Target, a transposase DDE domain-containing protein from Ferrimicrobium acidiphilum: MADPFHLIKIANTRLDETRRRVQQNILGHRGRGGDPLYRIRRLLNMAKEKLTEGANDKLTRFLEAGDPDNEVATSWRAKESLRELYTYRDPDLARDHLDALISDFTDNQRPPEVQLLGRTLKSWHDEIPAQ

Starting antibody Fv, numbered sequentially along each chain: VH: QVQLQQSGADLVRPGASVKLSCTASGFLITLYDIHWVKQRPEQGLEWIGRIIPMLGSAKYAPKFQDKATLTADTSSNTAYLQLSSLTSEDTAVYYCGRRQYHLSWGQGTTLTVSS VL: DIVMTQSQKLMSTSVGDRVSITCKASQIINNRLAWYQQKPGQSPKPLIYLASKRNTGVPDRFTGSGSGTDFTLTINNVQSDDLADYFCLQLYSSSLTFGAGTKLELK

Predicted starting complex, target first:
Amino acid sequence: MADPFHLIKIANTRLDETRRRVQQNILGHRGRGGDPLYRIRRLLNMAKEKLTEGANDKLTRFLEAGDPDNEVATSWRAKESLRELYTYRDPDLARDHLDALISDFTDNQRPPEVQLLGRTLKSWHDEIPAQ
Amino acid sequence: QVQLQQSGADLVRPGASVKLSCTASGFLITLYDIHWVKQRPEQGLEWIGRIIPMLGSAKYAPKFQDKATLTADTSSNTAYLQLSSLTSEDTAVYYCGRRQYHLSWGQGTTLTVSS
Amino acid sequence: DIVMTQSQKLMSTSVGDRVSITCKASQIINNRLAWYQQKPGQSPKPLIYLASKRNTGVPDRFTGSGSGTDFTLTINNVQSDDLADYFCLQLYSSSLTFGAGTKLELK
Repeated sequence: MADPFHLIKIANTRLDETRRRVQQNILGHRGRGGDPLYRIRRLLNMAKEKLTEGANDKLTRFLEAGDPDNEVATSWRAKESLRELYTYRDPDLARDHLDALISDFTDNQRPPEVQLLGRTLKSWHDEIPAQ
Repeated sequence: QVQLQQSGADLVRPGASVKLSCTASGFLITLYDIHWVKQRPEQGLEWIGRIIPMLGSAKYAPKFQDKATLTADTSSNTAYLQLSSLTSEDTAVYYCGRRQYHLSWGQGTTLTVSS
Repeated sequence: DIVMTQSQKLMSTSVGDRVSITCKASQIINNRLAWYQQKPGQSPKPLIYLASKRNTGVPDRFTGSGSGTDFTLTINNVQSDDLADYFCLQLYSSSLTFGAGTKLELK
């Protein structure tokens, strides 16, 4: 089952888990009110191409404020790059892109949620680039 | 494996502009921030700025705000640093770097601004 | 901006010695610090990330320690190949800042 909607939903779940973990780790430094990562939680789940210039600015500013280790930003880029996979018409290009994602996401320096996404992609390897 | 290949040394005249390139192999630049750093022997390492290729979004150190322009072309997996209105103060080695928990650096590009 | 201070510009040592290079941040940066080695004409080589973790291929005689504002790179059993400039980099902020470097040379 290589349904693009299903895989993107999984990636958004990993992204939300990353945001919650990072929020939890910083909570004692900022307090609960005005938490920048909470304020962008919906923007993080939107498709990149649907973000206005103002939303992109808000996303960037609040990631800089609430995500000092770039972990949420990394998980967001992972989800968007997986979405990009489904824009390829050439199955060889899609395969090359998928191989690059698996290699990158499973790197031990990536956030644990991204590594989990990478292992999920690896387990579905032959089914994803069926286009 | 993971590599940033920078464009070759360049000799340019004052007042001109130059565009330095940084091409990635072994990874996709769209998954990272790409940073640019200037190095001169007596001034050390200076952060110029960074580009987020996924967004096309750049941030600059104040000193470089009117000097540098950062762009990226994700289809060619290449980041660019453009420097304008060149002076002798721009003579330096310029590095690009991929950010994770550290910078992975390219080999550097030597720029010489001379009449 | 976060200022990174390396108080020693030059350290003289002998092969086999233990040396410690320090780096101090002007504010708390947690463990978001990397150490680099740079030899003349070369790009910086990553040694340590997250204050204490060795990068792939870095010998275990290089160790990093510290957190918060005070950080140390320790080189045990110094080898002639270790003679270089060493500098720290903070990655707590998206606006990166560097220490001025410590040159390690042989007596």

The site is a set of helices and their adjoining loops. Heavy-chain Leu31 rests against the target's Arg77, Leu101, Asp104 and Phe105, while heavy-chain Met54 and Leu55 cover target Trp76. Salt bridges join heavy-chain Asp33 to target Arg77, and heavy-chain Arg50 and Lys59 to target Glu64. The light chain reaches target loop residues Asp69 and Gln109. All structures here are computer models, and every effect on binding is predicted from them, not measured.

The first candidate, light-chain R32K, is predicted to improve binding. Lysine keeps arginine's packing and salt bridge with target Asp69, so the local contacts do not explain the gain. It may come from new hydrogen bonds elsewhere, between heavy-chain Tyr101 and target Glu71 and between light-chain Asn55 and target Gln109. This becomes the best design so far.

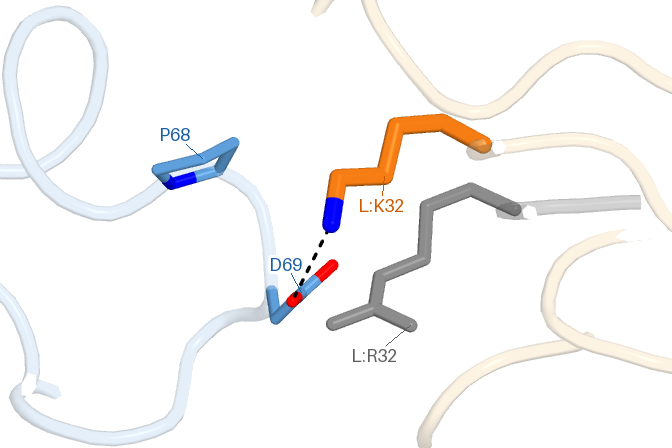
Light-chain R32K beside target Pro68 and Asp69, with the old side chain gray, the new one orange and the target blue. Each close-up shows one of several predicted models, with close polar atoms joined by dashes; the text goes by what most predictions agree on, which may be fewer bonds.

Adding heavy-chain R99F improves predicted binding, and the change is kept. In CDR-H3, arginine's hydrogen bond to the backbone of target Pro68 gives way to phenylalanine packing against target Asn70. Neighboring heavy-chain Gln100 gains hydrogen bonds to target Thr74 and Arg110, suggesting that the ring helps seat the loop.

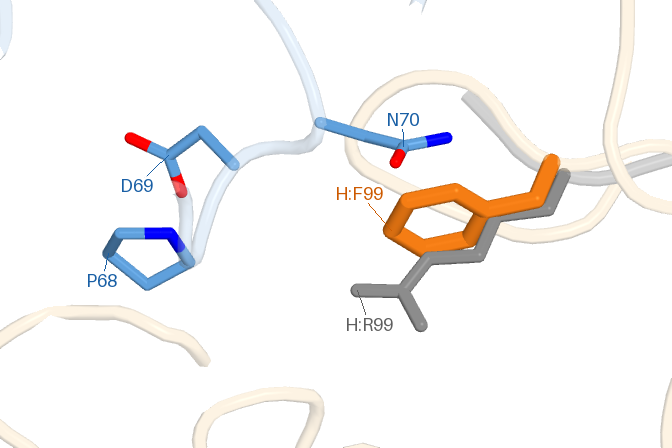
Heavy-chain R99F with target Pro68, Asp69 and Asn70.

Heavy-chain T30E/I52F with light-chain K32R/S93G is predicted to improve binding. Heavy-chain Thr30 and Ile52 only graze the target, whereas Glu30 hydrogen-bonds to target Ser81, despite the like charge of nearby Glu84, and Phe52 lies against target Trp76 and Arg77. The restored light-chain Arg32 keeps the Asp69 salt bridge, and light-chain position 93 has no lasting contact either way. The heavy-chain changes look the likelier contributors, but this candidate cannot separate them from the others. All four enter the best design so far.

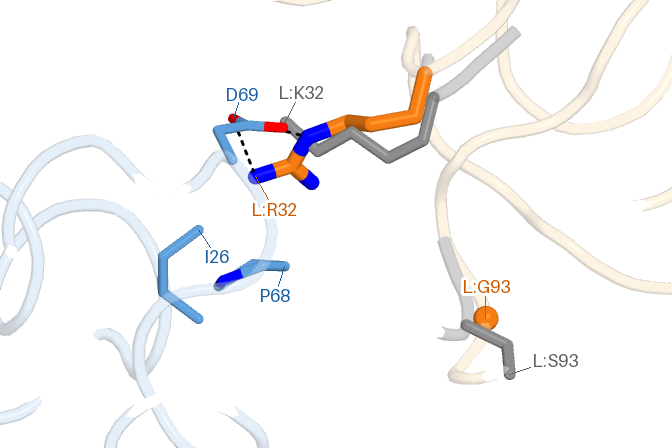
Light-chain K32R/S93G with target Ile26, Pro68 and Asp69.

Heavy-chain Y32N/Y101R with light-chain Y49S/T56E is predicted to impair binding severely and is dropped. Three contacting tyrosines go at once: heavy-chain Tyr32 from target Asp104 and Arg110, heavy-chain Tyr101 from Asp69 and Glu71, and light-chain Tyr49 from Gln109. Light-chain Thr56 only brushes Gln109. The candidate cannot be placed reliably on the target, so its new contacts are unknown.

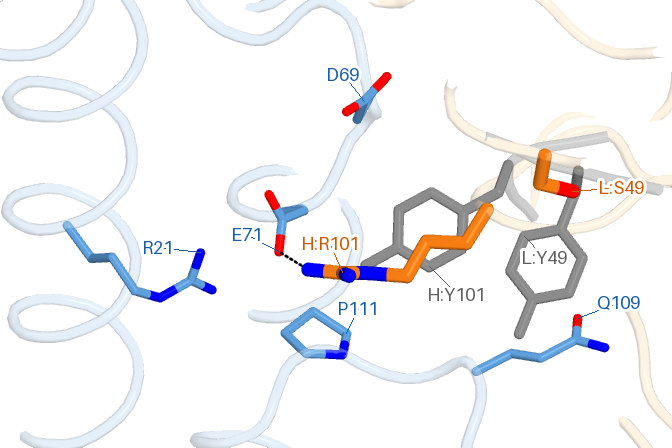
Heavy-chain Y101R and light-chain Y49S with target Arg21, Asp69, Glu71, Gln109 and Pro111.

For heavy-chain E30L, the prediction is strongly impaired binding. Leucine still touches target Ser81 and removes the like-charge pairing with Glu84, but it cannot form a side-chain hydrogen bond. That bond seems to be worth more than the repulsion costs at this polar spot. Glutamate stays.

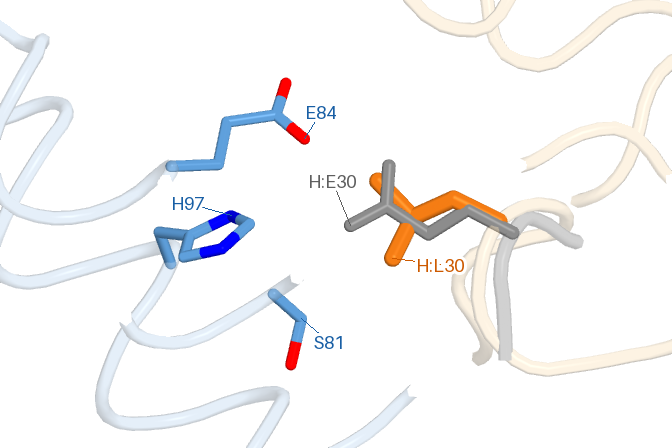
Heavy-chain E30L near target Ser81, Glu84 and His97.

Heavy-chain M54L leaves predicted binding essentially unchanged. This CDR-H2 residue holds on to target Trp76 and Arg77, trading Glu80 and Ser81 for Lys48, so either hydrophobic side chain appears to serve. Heavy-chain Tyr101 loses target Glu71 and heavy-chain His102 loses Gln109, with no evident net cost. Methionine is retained.

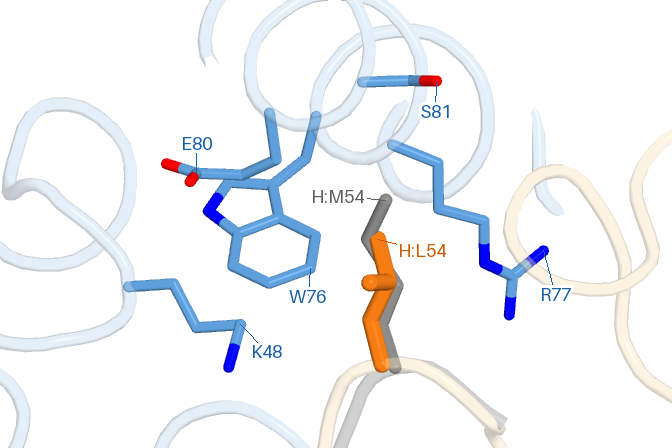
Heavy-chain M54L among target Lys48, Trp76, Arg77, Glu80 and Ser81.

Light-chain L91I is predicted to make little difference and is not adopted. Leucine just skims target Pro68 and isoleucine makes no lasting contact, as fits a peripheral position. Heavy-chain Phe99 and Tyr101 lose contact with target Asn70 and Glu71 respectively, suggesting that neither contact is essential.

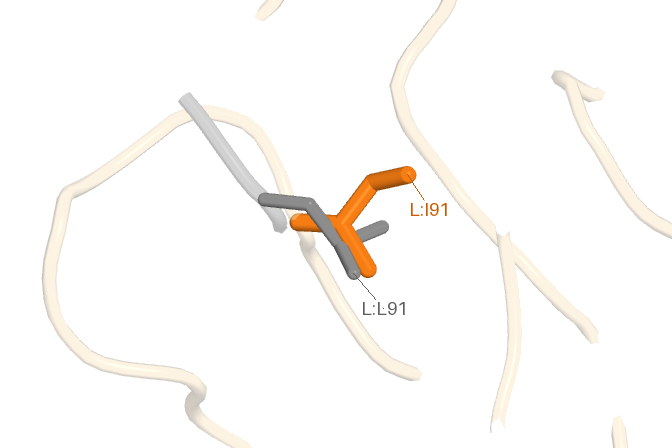
Light-chain L91I, with no target residue close enough to be drawn.

Light-chain Y49S on its own is predicted to impair binding sharply. This framework tyrosine lies against target Gln109, which serine fails to reach. Heavy-chain His102 and light-chain Asn55 also lose their hydrogen bonds to Gln109, so the ring probably holds the glutamine where its partners can meet it. Tyrosine stays.

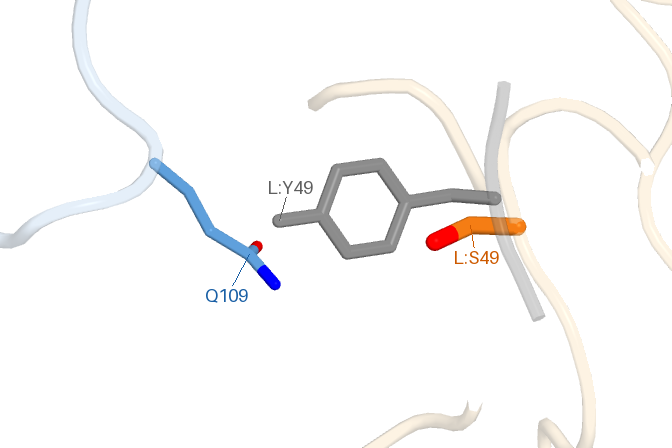
Light-chain Y49S beside target Gln109.

With heavy-chain F52Q, binding is predicted to be impaired, and the change is set aside. Glutamine gains a hydrogen bond to target Arg77 but gives up the packing on Trp76 and Arg77, and heavy-chain Gln100 loses its bond to the target's Gln109 backbone. A broad aromatic face seems to suit the flat indole and long arginine side chain better than a polar amide does.

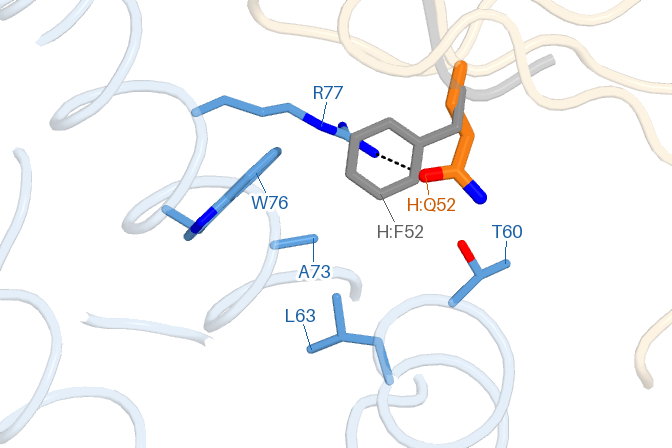
Heavy-chain F52Q with target Thr60, Leu63, Ala73, Trp76 and Arg77.

Heavy-chain L31S is predicted to impair binding greatly. Leucine fills the space among target Arg77, Leu101, Asp104 and Phe105, and its backbone hydrogen-bonds to Arg110. Serine makes only glancing contacts, probably leaving this partly hydrophobic pocket empty. New polar contacts elsewhere, including a salt bridge from heavy-chain Arg98 to target Asp107, do not compensate, and leucine is kept.

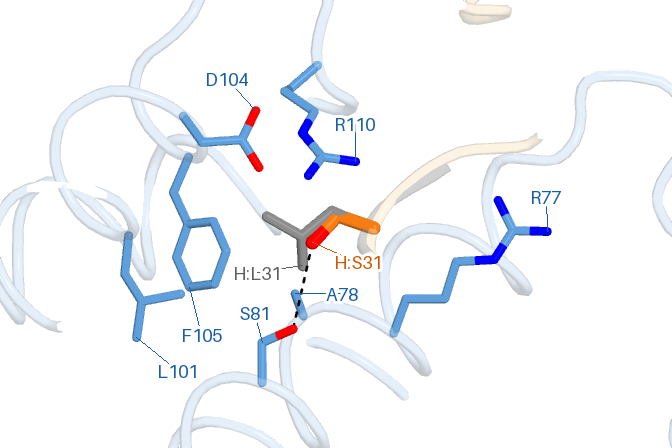
Heavy-chain L31S with target Arg77, Ala78, Ser81, Leu101, Asp104, Phe105 and Arg110.

The candidate combining heavy-chain F27Y/Y101R/H102N with light-chain Y49S is predicted to impair binding badly and is discarded. Heavy-chain Arg101 forms a salt bridge with target Glu71, while heavy-chain position 27 goes from marginal contact to none that persists. At target Gln109, the tyrosine packing and the hydrogen bonds from heavy-chain His102 and Gln100 all disappear. Y49S is costly alone and could account for the result, leaving the other changes hard to judge.

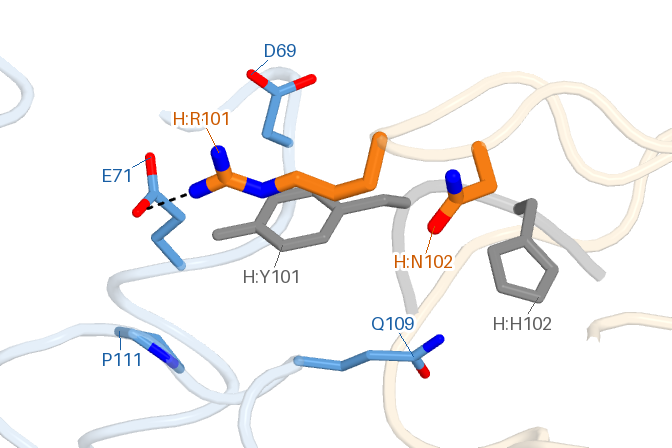
Heavy-chain Y101R/H102N with target Asp69, Glu71, Gln109 and Pro111.

Heavy-chain L28V brings a large predicted impairment of binding. In CDR-H1, leucine rests on target Ala100, which the shorter valine hardly reaches, and heavy-chain Gln100 also loses its hold on target Gln109. Since alanine projects so little from its helix, the binder probably has to supply the length. Leucine remains.

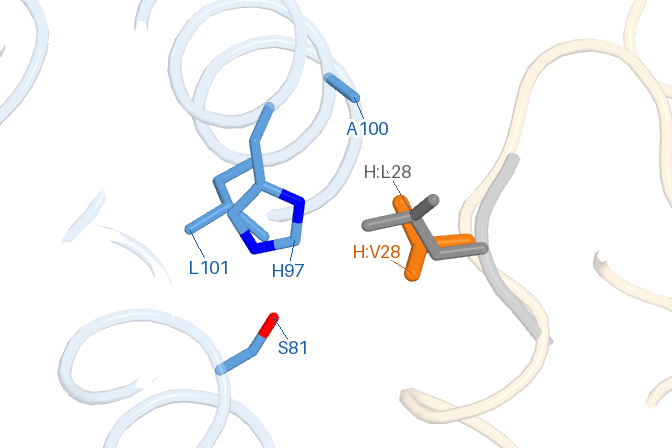
Heavy-chain L28V near target Ser81, His97, Ala100 and Leu101.

Light-chain N55H is predicted to impair binding and is not kept. Asparagine hydrogen-bonds to target Gln109, whereas histidine finds no lasting partner, and heavy-chain His102 loses its own bond to that glutamine. The compact amide appears to fit this cluster better than the bulkier ring.

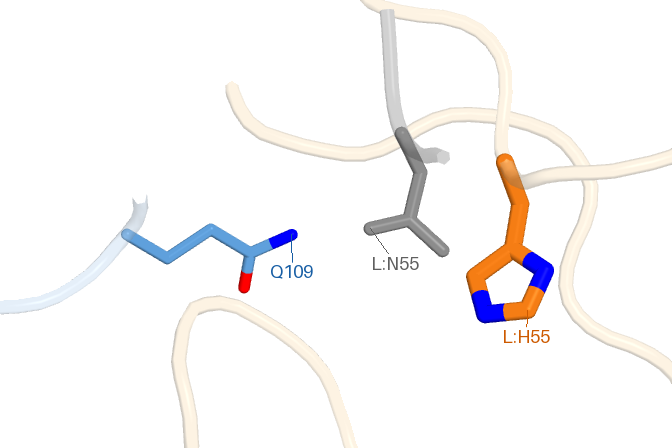
Light-chain N55H beside target Gln109.

Heavy-chain L31Q/Y32M/Q100L with light-chain T56K is predicted to impair binding heavily, and none of it is carried forward. The changes put a polar group in place of the pocket-filling leucine, remove the hydroxyl that bonds to target Asp104, and remove the amide that bonds to target Gln109 and Arg110. Light-chain Thr56 has little contact to lose. No dependable bound arrangement emerges, so the loss cannot be assigned to one change.

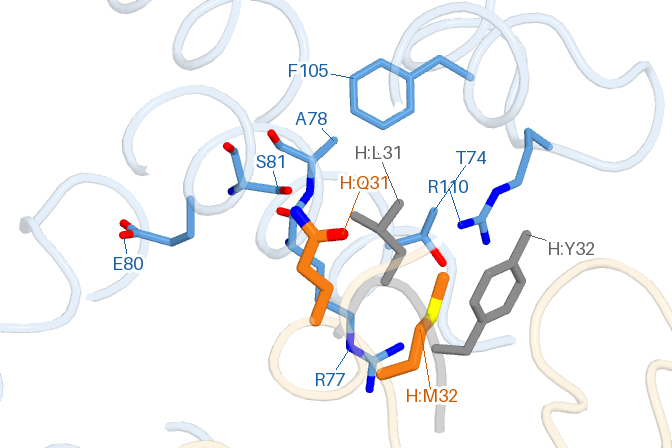
Heavy-chain L31Q/Y32M laid onto the earlier design's pose, with target Thr74, Arg77, Ala78, Glu80, Ser81, Phe105 and Arg110.

For heavy-chain E30L/Y32E/F52I/Y101N, binding is predicted to be much impaired. Heavy-chain Glu32 gains a salt bridge to target Arg110 and a backbone hydrogen bond to Arg77, but lacks the tyrosine's contacts with Asp104. Among the other new residues, Leu30 cannot bond to target Ser81, Ile52 loses Trp76, and Asn101 keeps Asp69 but not Glu71. E30L alone could explain the drop, and the candidate is set aside.

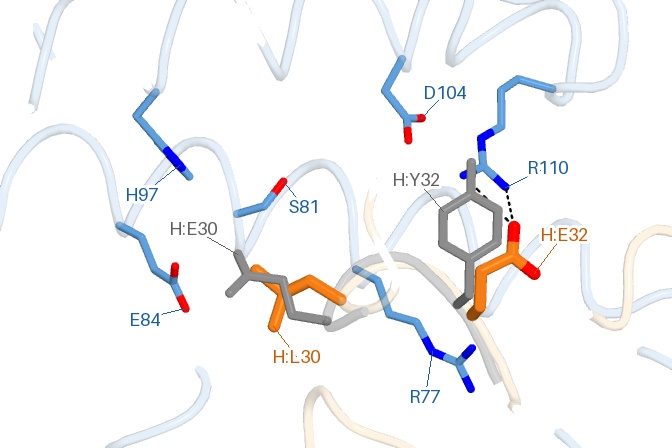
Heavy-chain E30L/Y32E with target Arg77, Ser81, Glu84, His97, Asp104 and Arg110.

The best design overall carries heavy-chain T30E/I52F/R99F and light-chain S93G, with light-chain position 32 back at arginine. Its interface is modelled with confidence, and it is predicted to bind far better than the start.

Final design: VH: QVQLQQSGADLVRPGASVKLSCTASGFLIELYDIHWVKQRPEQGLEWIGRIFPMLGSAKYAPKFQDKATLTADTSSNTAYLQLSSLTSEDTAVYYCGRFQYHLSWGQGTTLTVSS VL: DIVMTQSQKLMSTSVGDRVSITCKASQIINNRLAWYQQKPGQSPKPLIYLASKRNTGVPDRFTGSGSGTDFTLTINNVQSDDLADYFCLQLYGSSLTFGAGTKLELK

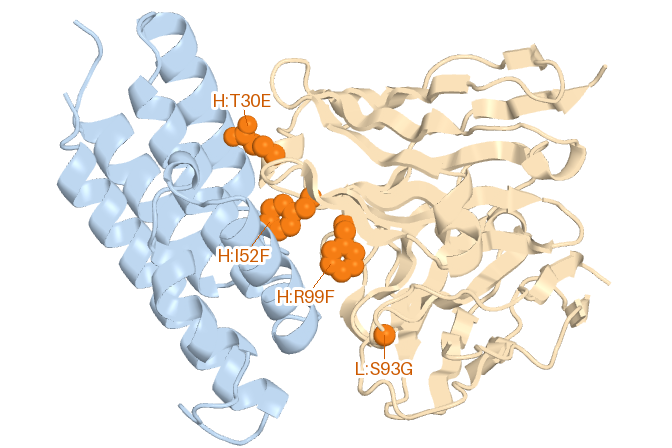
The final complex, with the target pale blue, the binder pale orange and side chains that differ from the start as orange spheres.

On the target's helices, the predictions favor side chains large enough to make full contact: heavy-chain Leu31 in the pocket by Leu101 and Phe105, Leu28 on Ala100, Phe52 on Trp76 and Arg77, and methionine or leucine at heavy-chain position 54. Heavy-chain position 30 does better with glutamate, which bonds to target Ser81, than with leucine.

On the target's loops, they favor phenylalanine over arginine at heavy-chain position 99, and light-chain Tyr49 and Asn55 around Gln109, joined by heavy-chain Gln100 and His102. Either lysine or arginine at light-chain position 32 pairs with target Asp69, with lysine ahead when compared alone. Heavy-chain Tyr32 and Tyr101 seem prudent to keep, though neither is changed in isolation.

The predictions argue against shortening the packing side chains, disturbing the cluster around target Gln109, and giving up close packing for an extra hydrogen bond or salt bridge.